Side-chain substitutions in a minibinder against a DUF5753 domain-containing protein

The binder covered a mixed surface of helices, strands and loops, where exposed aromatic and aliphatic side chains lay among several arginines. This surface belonged to a DUF5753 domain-containing protein from Streptomycetaceae, and the binder was a 79-residue helical miniprotein. All structures and outcomes were predicted by a model, and none was tested experimentally.

Target sequence: MIHIPGLLQTPEHARALFRDVVPPLSPPEVEHLVSHRIKRQAVLYREQPIPLSAVVHETALRMGFGGPDVVRDQLEYLLTVSEYPHIDLRVIPFGTGSFPSSGAGVVYFAAEVARLDSVQVDGDRFEFIDTEPQLIKHRAVLDRLEASALKPDASRDLIRRIAQSI

Starting binder sequence: SPLRNARVSKEEFKRVMEQVAKDYEGSSPYALALALLDAAEALVKDAAENGPGGKPGDELLTKDEIDSFMAFAFDKVLN

In silico complex, binder last:
Amino acid sequence: MIHIPGLLQTPEHARALFRDVVPPLSPPEVEHLVSHRIKRQAVLYREQPIPLSAVVHETALRMGFGGPDVVRDQLEYLLTVSEYPHIDLRVIPFGTGSFPSSGAGVVYFAAEVARLDSVQVDGDRFEFIDTEPQLIKHRAVLDRLEASALKPDASRDLIRRIAQSI
Amino acid sequence: SPLRNARVSKEEFKRVMEQVAKDYEGSSPYALALALLDAAEALVKDAAENGPGGKPGDELLTKDEIDSFMAFAFDKVLN
Repeated sequence: MIHIPGLLQTPEHARALFRDVVPPLSPPEVEHLVSHRIKRQAVLYREQPIPLSAVVHETALRMGFGGPDVVRDQLEYLLTVSEYPHIDLRVIPFGTGSFPSSGAGVVYFAAEVARLDSVQVDGDRFEFIDTEPQLIKHRAVLDRLEASALKPDASRDLIRRIAQSI
Repeated sequence: SPLRNARVSKEEFKRVMEQVAKDYEGSSPYALALALLDAAEALVKDAAENGPGGKPGDELLTKDEIDSFMAFAFDKVLN
């Protein structure tokens, strides 16, 4: 929730993020990772695209990664792609009360991948979410995040206001 | 593309992804992400040549489904 989903990042936004990691990456490593991030986004735009449900916090929209032009272009990209019927983008605004994982430091991103259930990464741990209790818990968390978030139209209105303030 | 028709056992795919994650425990997230991508590509390529692996009766994944998972996994590991 502190970062824009990688599936929705522009190349310059992704580059800015990879340039800031610790320990630092070499410039060729940064370009390699940017290339892979963009290549993975093809799943959203192919003939049978995956459905994507993403919930982001307002903090992710206001981070200054790459400077004001990069941030503005990133937000305009979100506005554009959020209009696709298979992309459901919602924003949790500042001032929202409790919502799941808000105090844990875990970045939570909702995406549905058919037949592979889901995967969760928390810090350096990689786990399949593939048992029925885990999938039920994962769905319940997503449902509560969506309930705490603005609906898609209101989310776009907020994104637009933030982009205009830059 | 010949790779588009490949089918990979779901159980074999999950086993390999889990083994890579275990082998890369303690490595940087970037090394893990690249290793997962390489392993998935190798599985698809092997399946196109030699069949899906795993056990008879296993659920099979298409290349599009593997690509979808890898897009999500790469995002999760690096974001």

Each candidate was made from the running best, initially the starting binder, and compared with it. Substituted positions are always the binder's, and the residues they contact are the target's.

The first candidate carried histidine in place of Lys10, which had touched Leu116 and hydrogen-bonded to the Arg115 backbone, and glutamine in place of Ala71, which had rested against Arg40 and Val43. Computed binding went down. Gln71 hydrogen-bonded to Arg37 but left Val43, while His10 only grazed its partners, perhaps lacking lysine's reach.

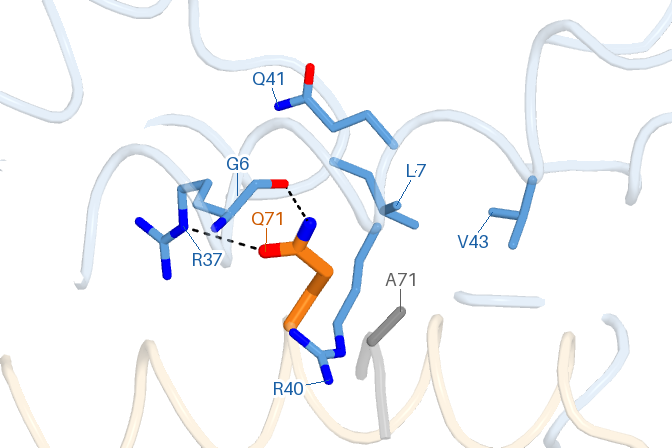
Glutamine in place of Ala71 near the target's Arg37, Arg40 and Val43, with the old side chain gray, the new one orange and target residues blue. Only one of the repeated predictions is pictured each time, with dashes for its possible hydrogen bonds; the text goes by what most predictions agree on, which may be fewer bonds.

Arginine in place of Met17, which had lain against Phe128, was paired with glutamate in place of Ala71, beside Arg40 and Val43. Predicted affinity fell sharply. Glu71 formed a salt bridge with Arg37 and Arg17 still met Phe128, but the binder's Lys14 and Glu18 lost that ring. Charge may have suited this nonpolar patch poorly.

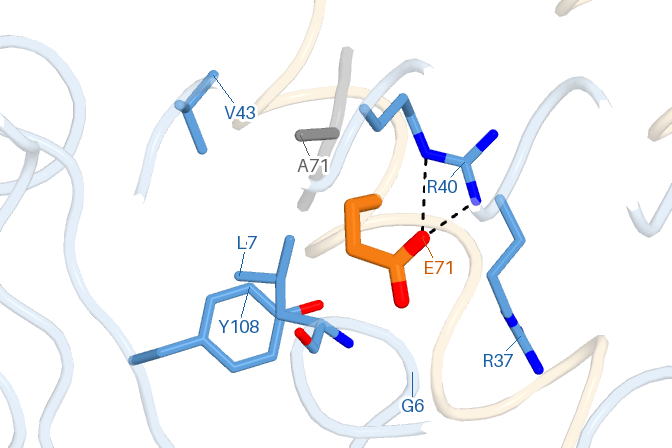
Glutamate in place of Ala71, with the target's Arg37, Arg40 and Val43.

Next came aspartate in place of Phe69, which had nestled among Leu116, Val119, Phe126 and Phe128, and glutamate in place of Met70, which had brushed Arg40. This candidate was far less likely to bind, by the model. It could not be placed reliably on the target, plausibly because a carboxylate cannot fill a hydrophobic site and is costly to bury.

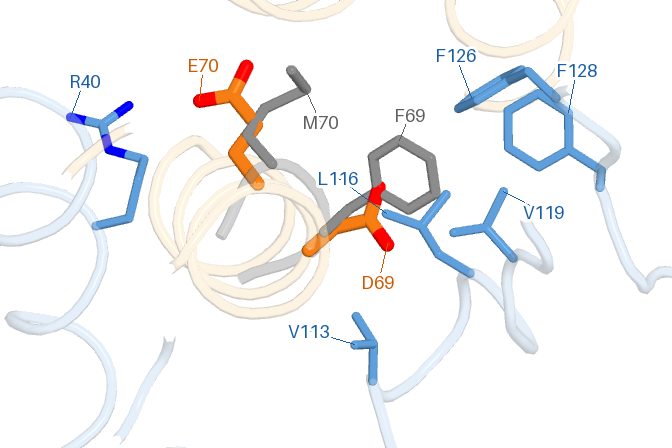
Aspartate in place of Phe69 and glutamate in place of Met70, overlaid on the earlier pose near the target's Arg40, Leu116, Phe126 and Phe128.

Methionine in place of Ala71, next to Arg40 and Val43, accompanied leucine in place of Phe72, which had touched Phe109, Ala111, Val113 and Val119. Computed binding went down. Met71 spread toward Gly6, Leu7 and Arg37, Leu72 kept only Phe109, and hydrogen bonds to the target's Arg46 disappeared. Added bulk at 71 and lost bulk at 72 may both have unsettled the third helix.

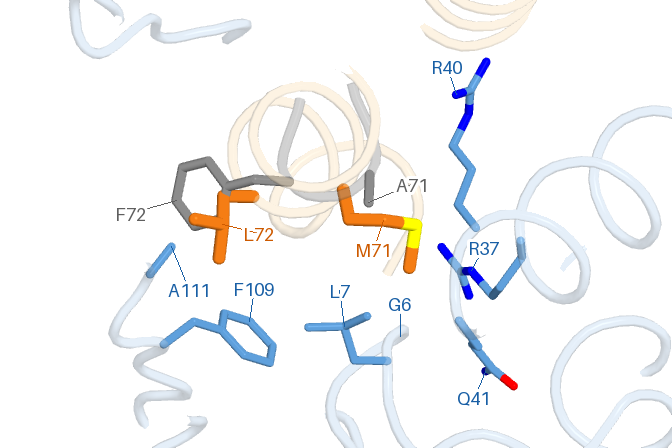
Methionine in place of Ala71 and leucine in place of Phe72, with the target's Leu7, Arg37, Arg40 and Phe109.

Another candidate had phenylalanine in place of Glu18, a neighbor of Phe128, and isoleucine in place of Phe74, which had lain along His36, Arg37 and Arg40. Predicted affinity fell. The binder's new Phe18 only skimmed Phe126, and Ile74 found no lasting partner, suggesting that a short, branched side chain could not cover what the ring had.

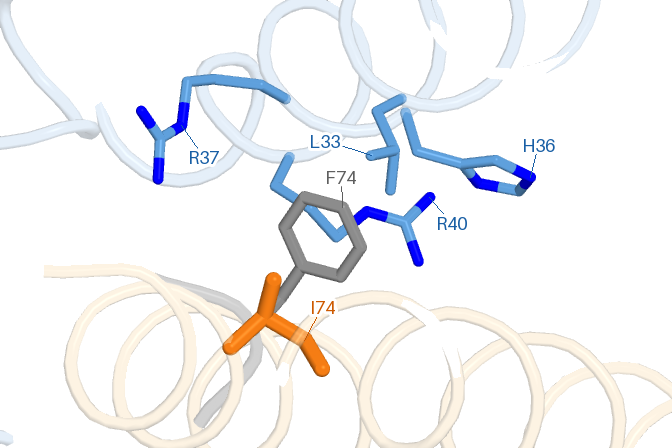
Isoleucine in place of Phe74, with the target's His36, Arg37 and Arg40.

Methionine in place of Leu34, which had touched His32, Leu33 and His36, came with leucine in place of Ala73, which had grazed Val119 and Phe126. Computed binding was about the same, and neither was kept. Met34 gave up Leu33 while Leu73 settled against Val119, so small nonpolar losses and gains may have cancelled.

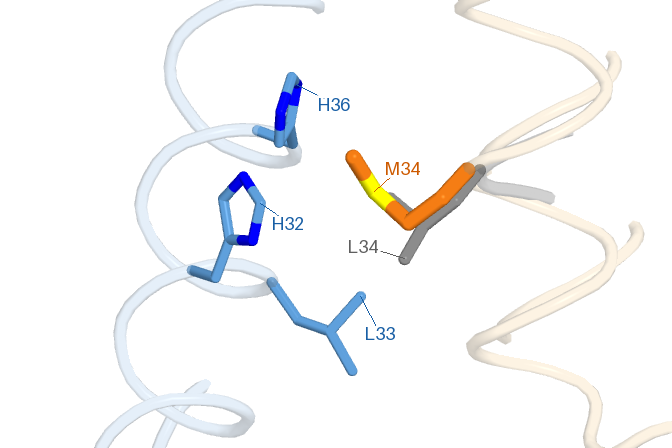
Methionine in place of Leu34, with the target's His32, Leu33 and His36.

Valine in place of Lys10, the hydrogen-bond partner of the Arg115 backbone, was combined with tyrosine in place of Phe69, in the hydrophobic site around Val119. The candidate was less likely to bind, by the model. Val10 touched Arg115 but could not donate that bond, and Tyr69 kept Leu116 and Phe128 while losing Val119 and Phe126. Its hydroxyl may have fitted poorly there.

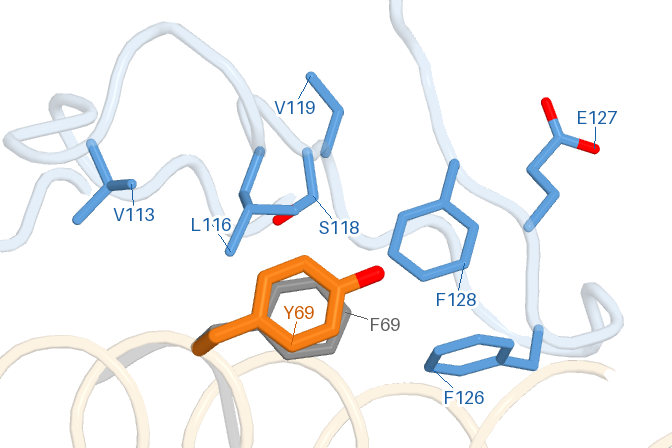
Tyrosine in place of Phe69, with the target's Leu116, Val119, Phe126 and Phe128.

Serine in place of Thr62, a loop residue without a regular partner, was tested with tyrosine in place of Phe74, against His36, Arg37 and Arg40. Predicted affinity rose, and this became the running best. Tyr74 preserved the ring's contacts and added a hydrogen bond to the Leu33 backbone. Ser62 stayed off the target, making the new hydroxyl the likelier cause, although it was not tested alone.

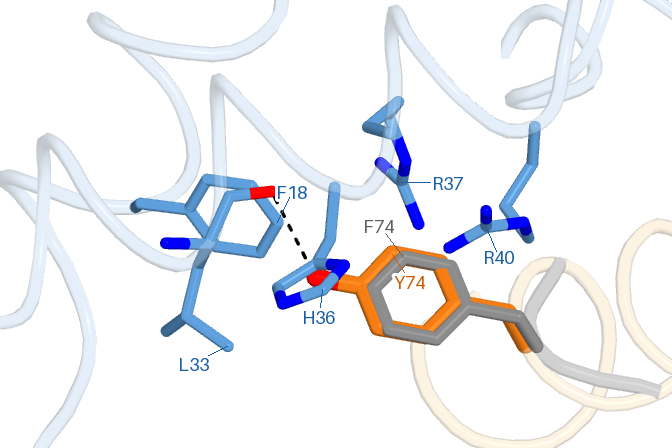
Tyrosine in place of Phe74, with the target's Leu33, His36, Arg37 and Arg40.

The following candidate had alanine in place of Glu59, which had formed a salt bridge with Arg115, and proline in place of Asp75, which had hydrogen-bonded to the backbone of Gly6 and Leu7. Computed binding went down steeply. Ala59 lost contact, Pro75 merely brushed Asp124, and the binder's Tyr74 lost its bond to Leu33. Proline lacks a backbone amide hydrogen and probably distorted the third helix.

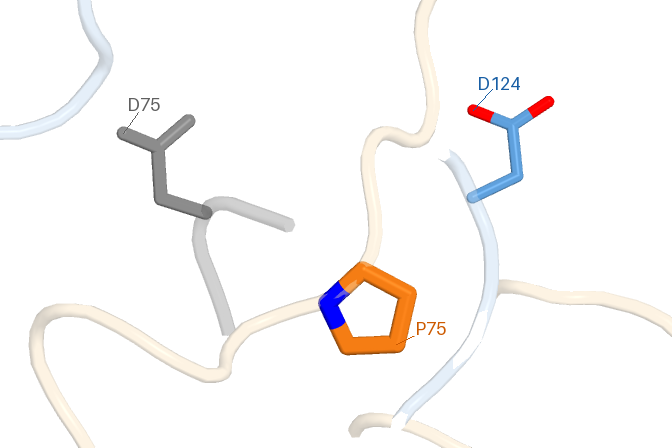
Proline in place of Asp75 near the target's Asp124, with the old binder overlaid on the new pose.

Aspartate in place of Ser68, which had hydrogen-bonded to Arg46, was joined by alanine in place of Lys76, which had lightly touched Val121. Predicted affinity hardly moved, and the running best stood. Ala76 remained peripheral. Asp68 formed a salt bridge with Arg46 and met Ile50 and Val113, but the binder's Asp64 lost its backbone bond to that arginine, possibly an even trade.

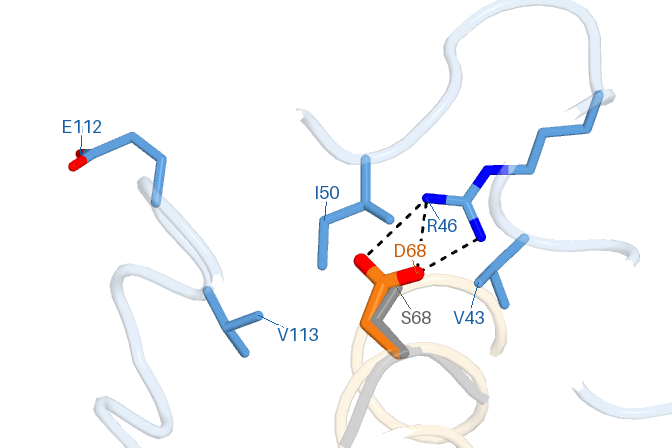
Aspartate in place of Ser68, with the target's Arg46, Ile50 and Val113.

Methionine in place of Glu65, a salt-bridge partner of Arg115, came with isoleucine in place of Val77, which had skimmed Val121. The result was more likely to bind, by the model, and both substitutions were carried forward. Met65 made no sustained contact and Ile77 only slight ones, which did not explain the gain. The cause may have been indirect: the binder's Asp64 gained a salt bridge with Arg46, and its Phe72 shifted from Val119 toward Leu7 and Ile50.

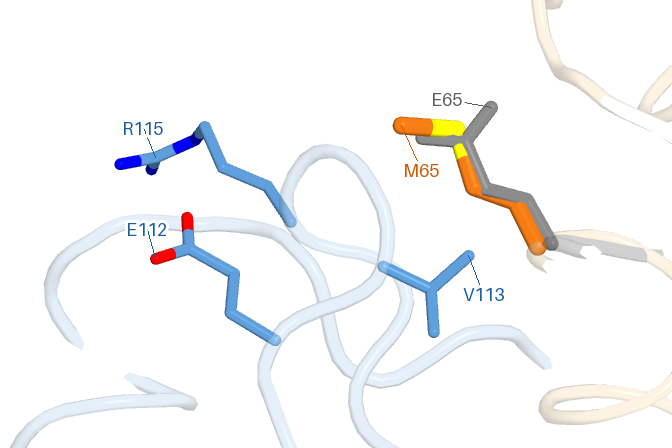
Methionine in place of Glu65, with the target's Glu112, Val113 and Arg115.

Alanine in place of Glu41, which had no stable partner, was paired with arginine in place of Lys76, by then hydrogen-bonded to Ser118. Computed binding stayed level, and neither was adopted. Ala41 remained clear of the target and Arg76 only brushed Tyr108, Ser118 and Val119, suggesting that the lysine's bond had mattered little.

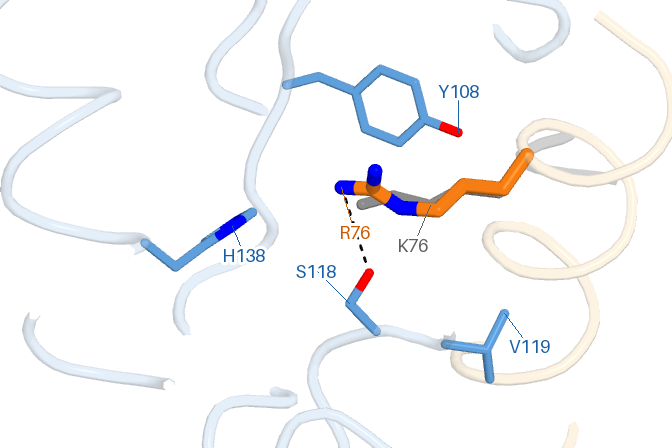
Arginine in place of Lys76, with the target's Tyr108, Ser118 and Val119.

Leucine in place of Met17, against Phe128, accompanied threonine in place of Leu78, which had touched the target's Phe18 and bonded through its backbone to Arg37. Predicted affinity rose, giving a new running best. Leu17 reached both Phe126 and Phe128, while Thr78 kept the earlier contacts and added a side-chain hydrogen bond to Arg37. Broader aromatic coverage, the hydroxyl or both could have been responsible.

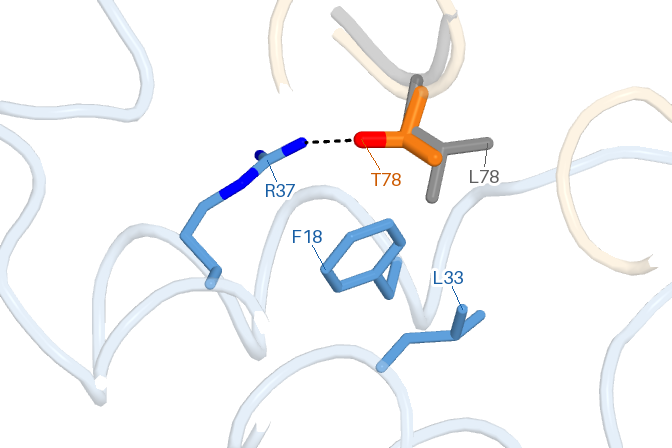
Threonine in place of Leu78, with the target's Phe18, Leu33 and Arg37.

Arginine in place of Glu59, now only grazing Arg115, was tested with valine in place of Ala71, against Arg40 and Val43. Computed binding went down markedly. Arg59 made no lasting contact and may have been repelled by Arg115. Val71 added Leu7, but the binder's Tyr74 lost Arg40, as though the branched side chain had crowded the helix.

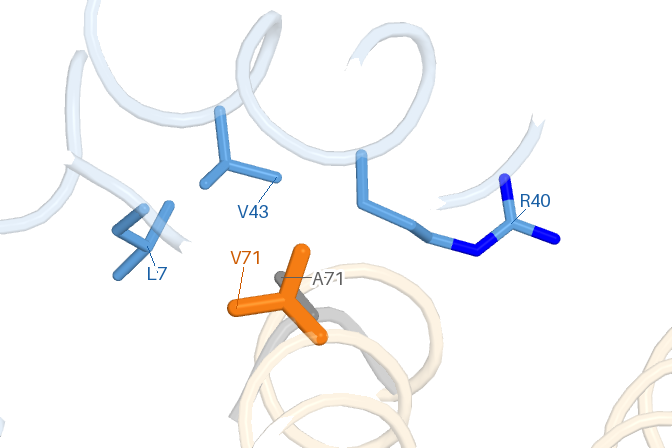
Valine in place of Ala71, with the target's Leu7, Arg40 and Val43.

Glutamine in place of Met65, which lay loosely by Glu112, came with asparagine in place of Asp75, which had hydrogen-bonded to Tyr108 and the Gly6 backbone. The candidate was about as likely to bind, by the model, and was set aside. Gln65 touched Val113, and Asn75 stayed against Gly6 but bonded to Arg37 instead. A negative charge therefore seemed unnecessary at 75.

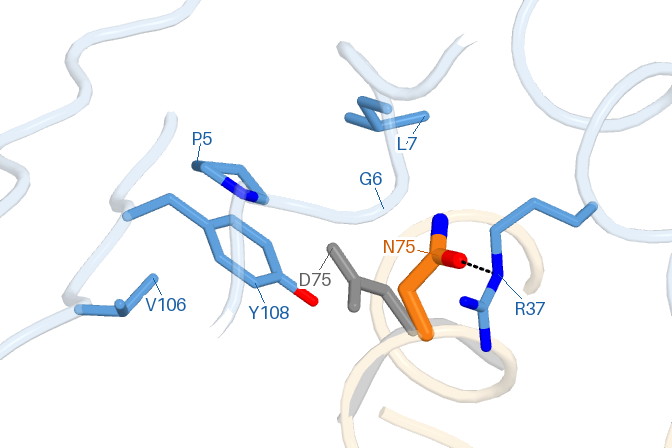
Asparagine in place of Asp75, with the target's Gly6, Arg37 and Tyr108.

Lysine in place of Ala21, which had rested on Phe126, was combined with glutamine in place of Glu59, in slight contact with Arg115. Predicted affinity was essentially unchanged, so neither was retained. Lys21 kept Phe126 and hydrogen-bonded to its backbone, a bond perhaps offset by competition from water. Gln59 drifted off the target, suggesting that the glutamate was by then dispensable.

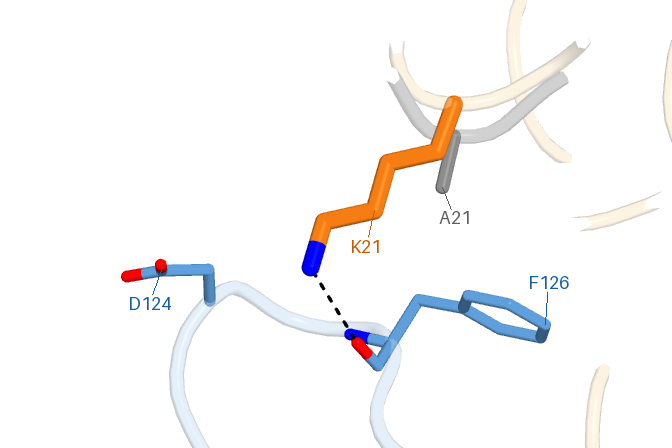
Lysine in place of Ala21, with the target's Asp124 and Phe126.

Methionine in place of Phe72, which had contacted Leu7, Ile50, Tyr108 and Ala110, was paired with proline in place of Ala73, which had grazed Val119. The candidate was much less likely to bind, by the model. Met72 touched only Phe109, as leucine had, and Pro73 met Phe126. Loss of the ring and a probable helix kink were both plausible causes.

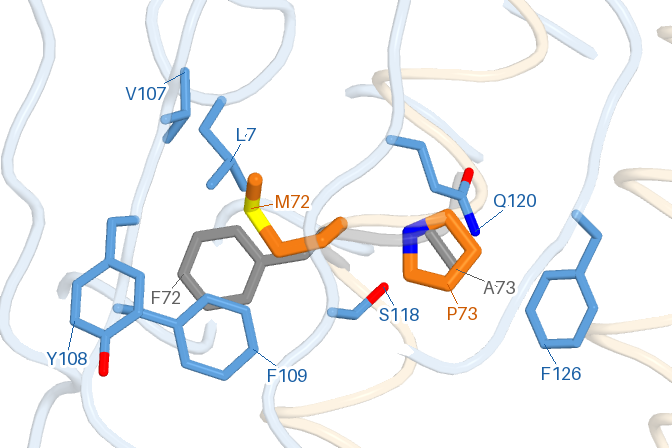
Methionine in place of Phe72 and proline in place of Ala73, with the target's Leu7, Tyr108, Phe109 and Phe126.

In the second helix, lysine in place of Leu36, against Phe126, came with phenylalanine in place of Leu37, against the target's His36 and Arg40. Predicted affinity fell a long way. Both new residues kept those partners, but the binder's Phe13 lost Leu116 and its Leu17 and Glu18 lost Phe128. Added charge or bulk may have displaced the first helix.

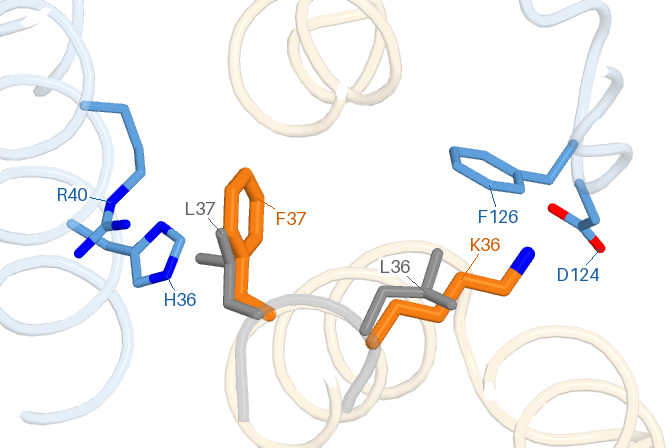
Lysine in place of Leu36 and phenylalanine in place of Leu37, with the target's His36, Arg40 and Phe126.

The best design overall carried Leu17, Ser62, Met65, Tyr74, Ile77 and Thr78. Its computed binding was far above that of the starting binder, and its interface was predicted with confidence.

Final binder sequence: SPLRNARVSKEEFKRVLEQVAKDYEGSSPYALALALLDAAEALVKDAAENGPGGKPGDELLSKDMIDSFMAFAYDKITN

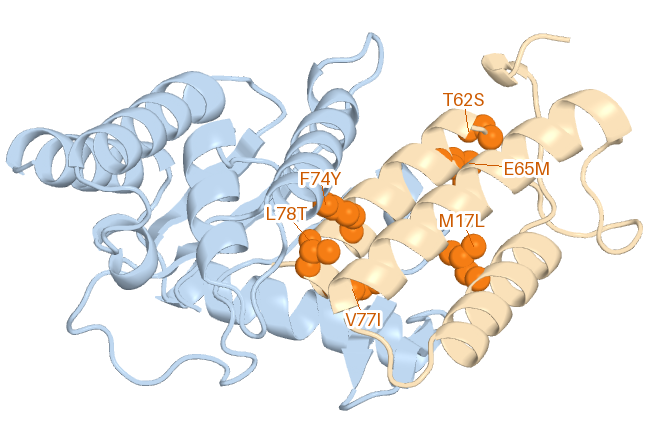
The final complex, with the target pale blue, the binder pale orange and side chains that differ from the start shown as orange spheres.

Because substitutions came in pairs, preferences at single positions remained inferences. The predictions favored nonpolar cover for the target's Leu116, Val119, Phe126 and Phe128, supplied by the binder's Phe13, Leu17, Leu36 and Phe69, and a phenylalanine at 72 reaching Leu7, Ile50 and Tyr108. Along the target's helix from Leu33 to Val43, they favored leucine at 37, a small alanine at 71, tyrosine at 74 and threonine at 78, the last two offering hydroxyls to the Leu33 backbone and Arg37. Polar anchors came from the binder's Lys10 at the Arg115 backbone, Asp64 and Ser68 at Arg46, and aspartate or asparagine at 75 beside Gly6, whereas salt bridges to Arg115 appeared dispensable. The predictions disfavored candidates with charge at 17, 36 or 69, anything larger than alanine at 71, loss of the rings at 72 or 74, or proline within the third helix.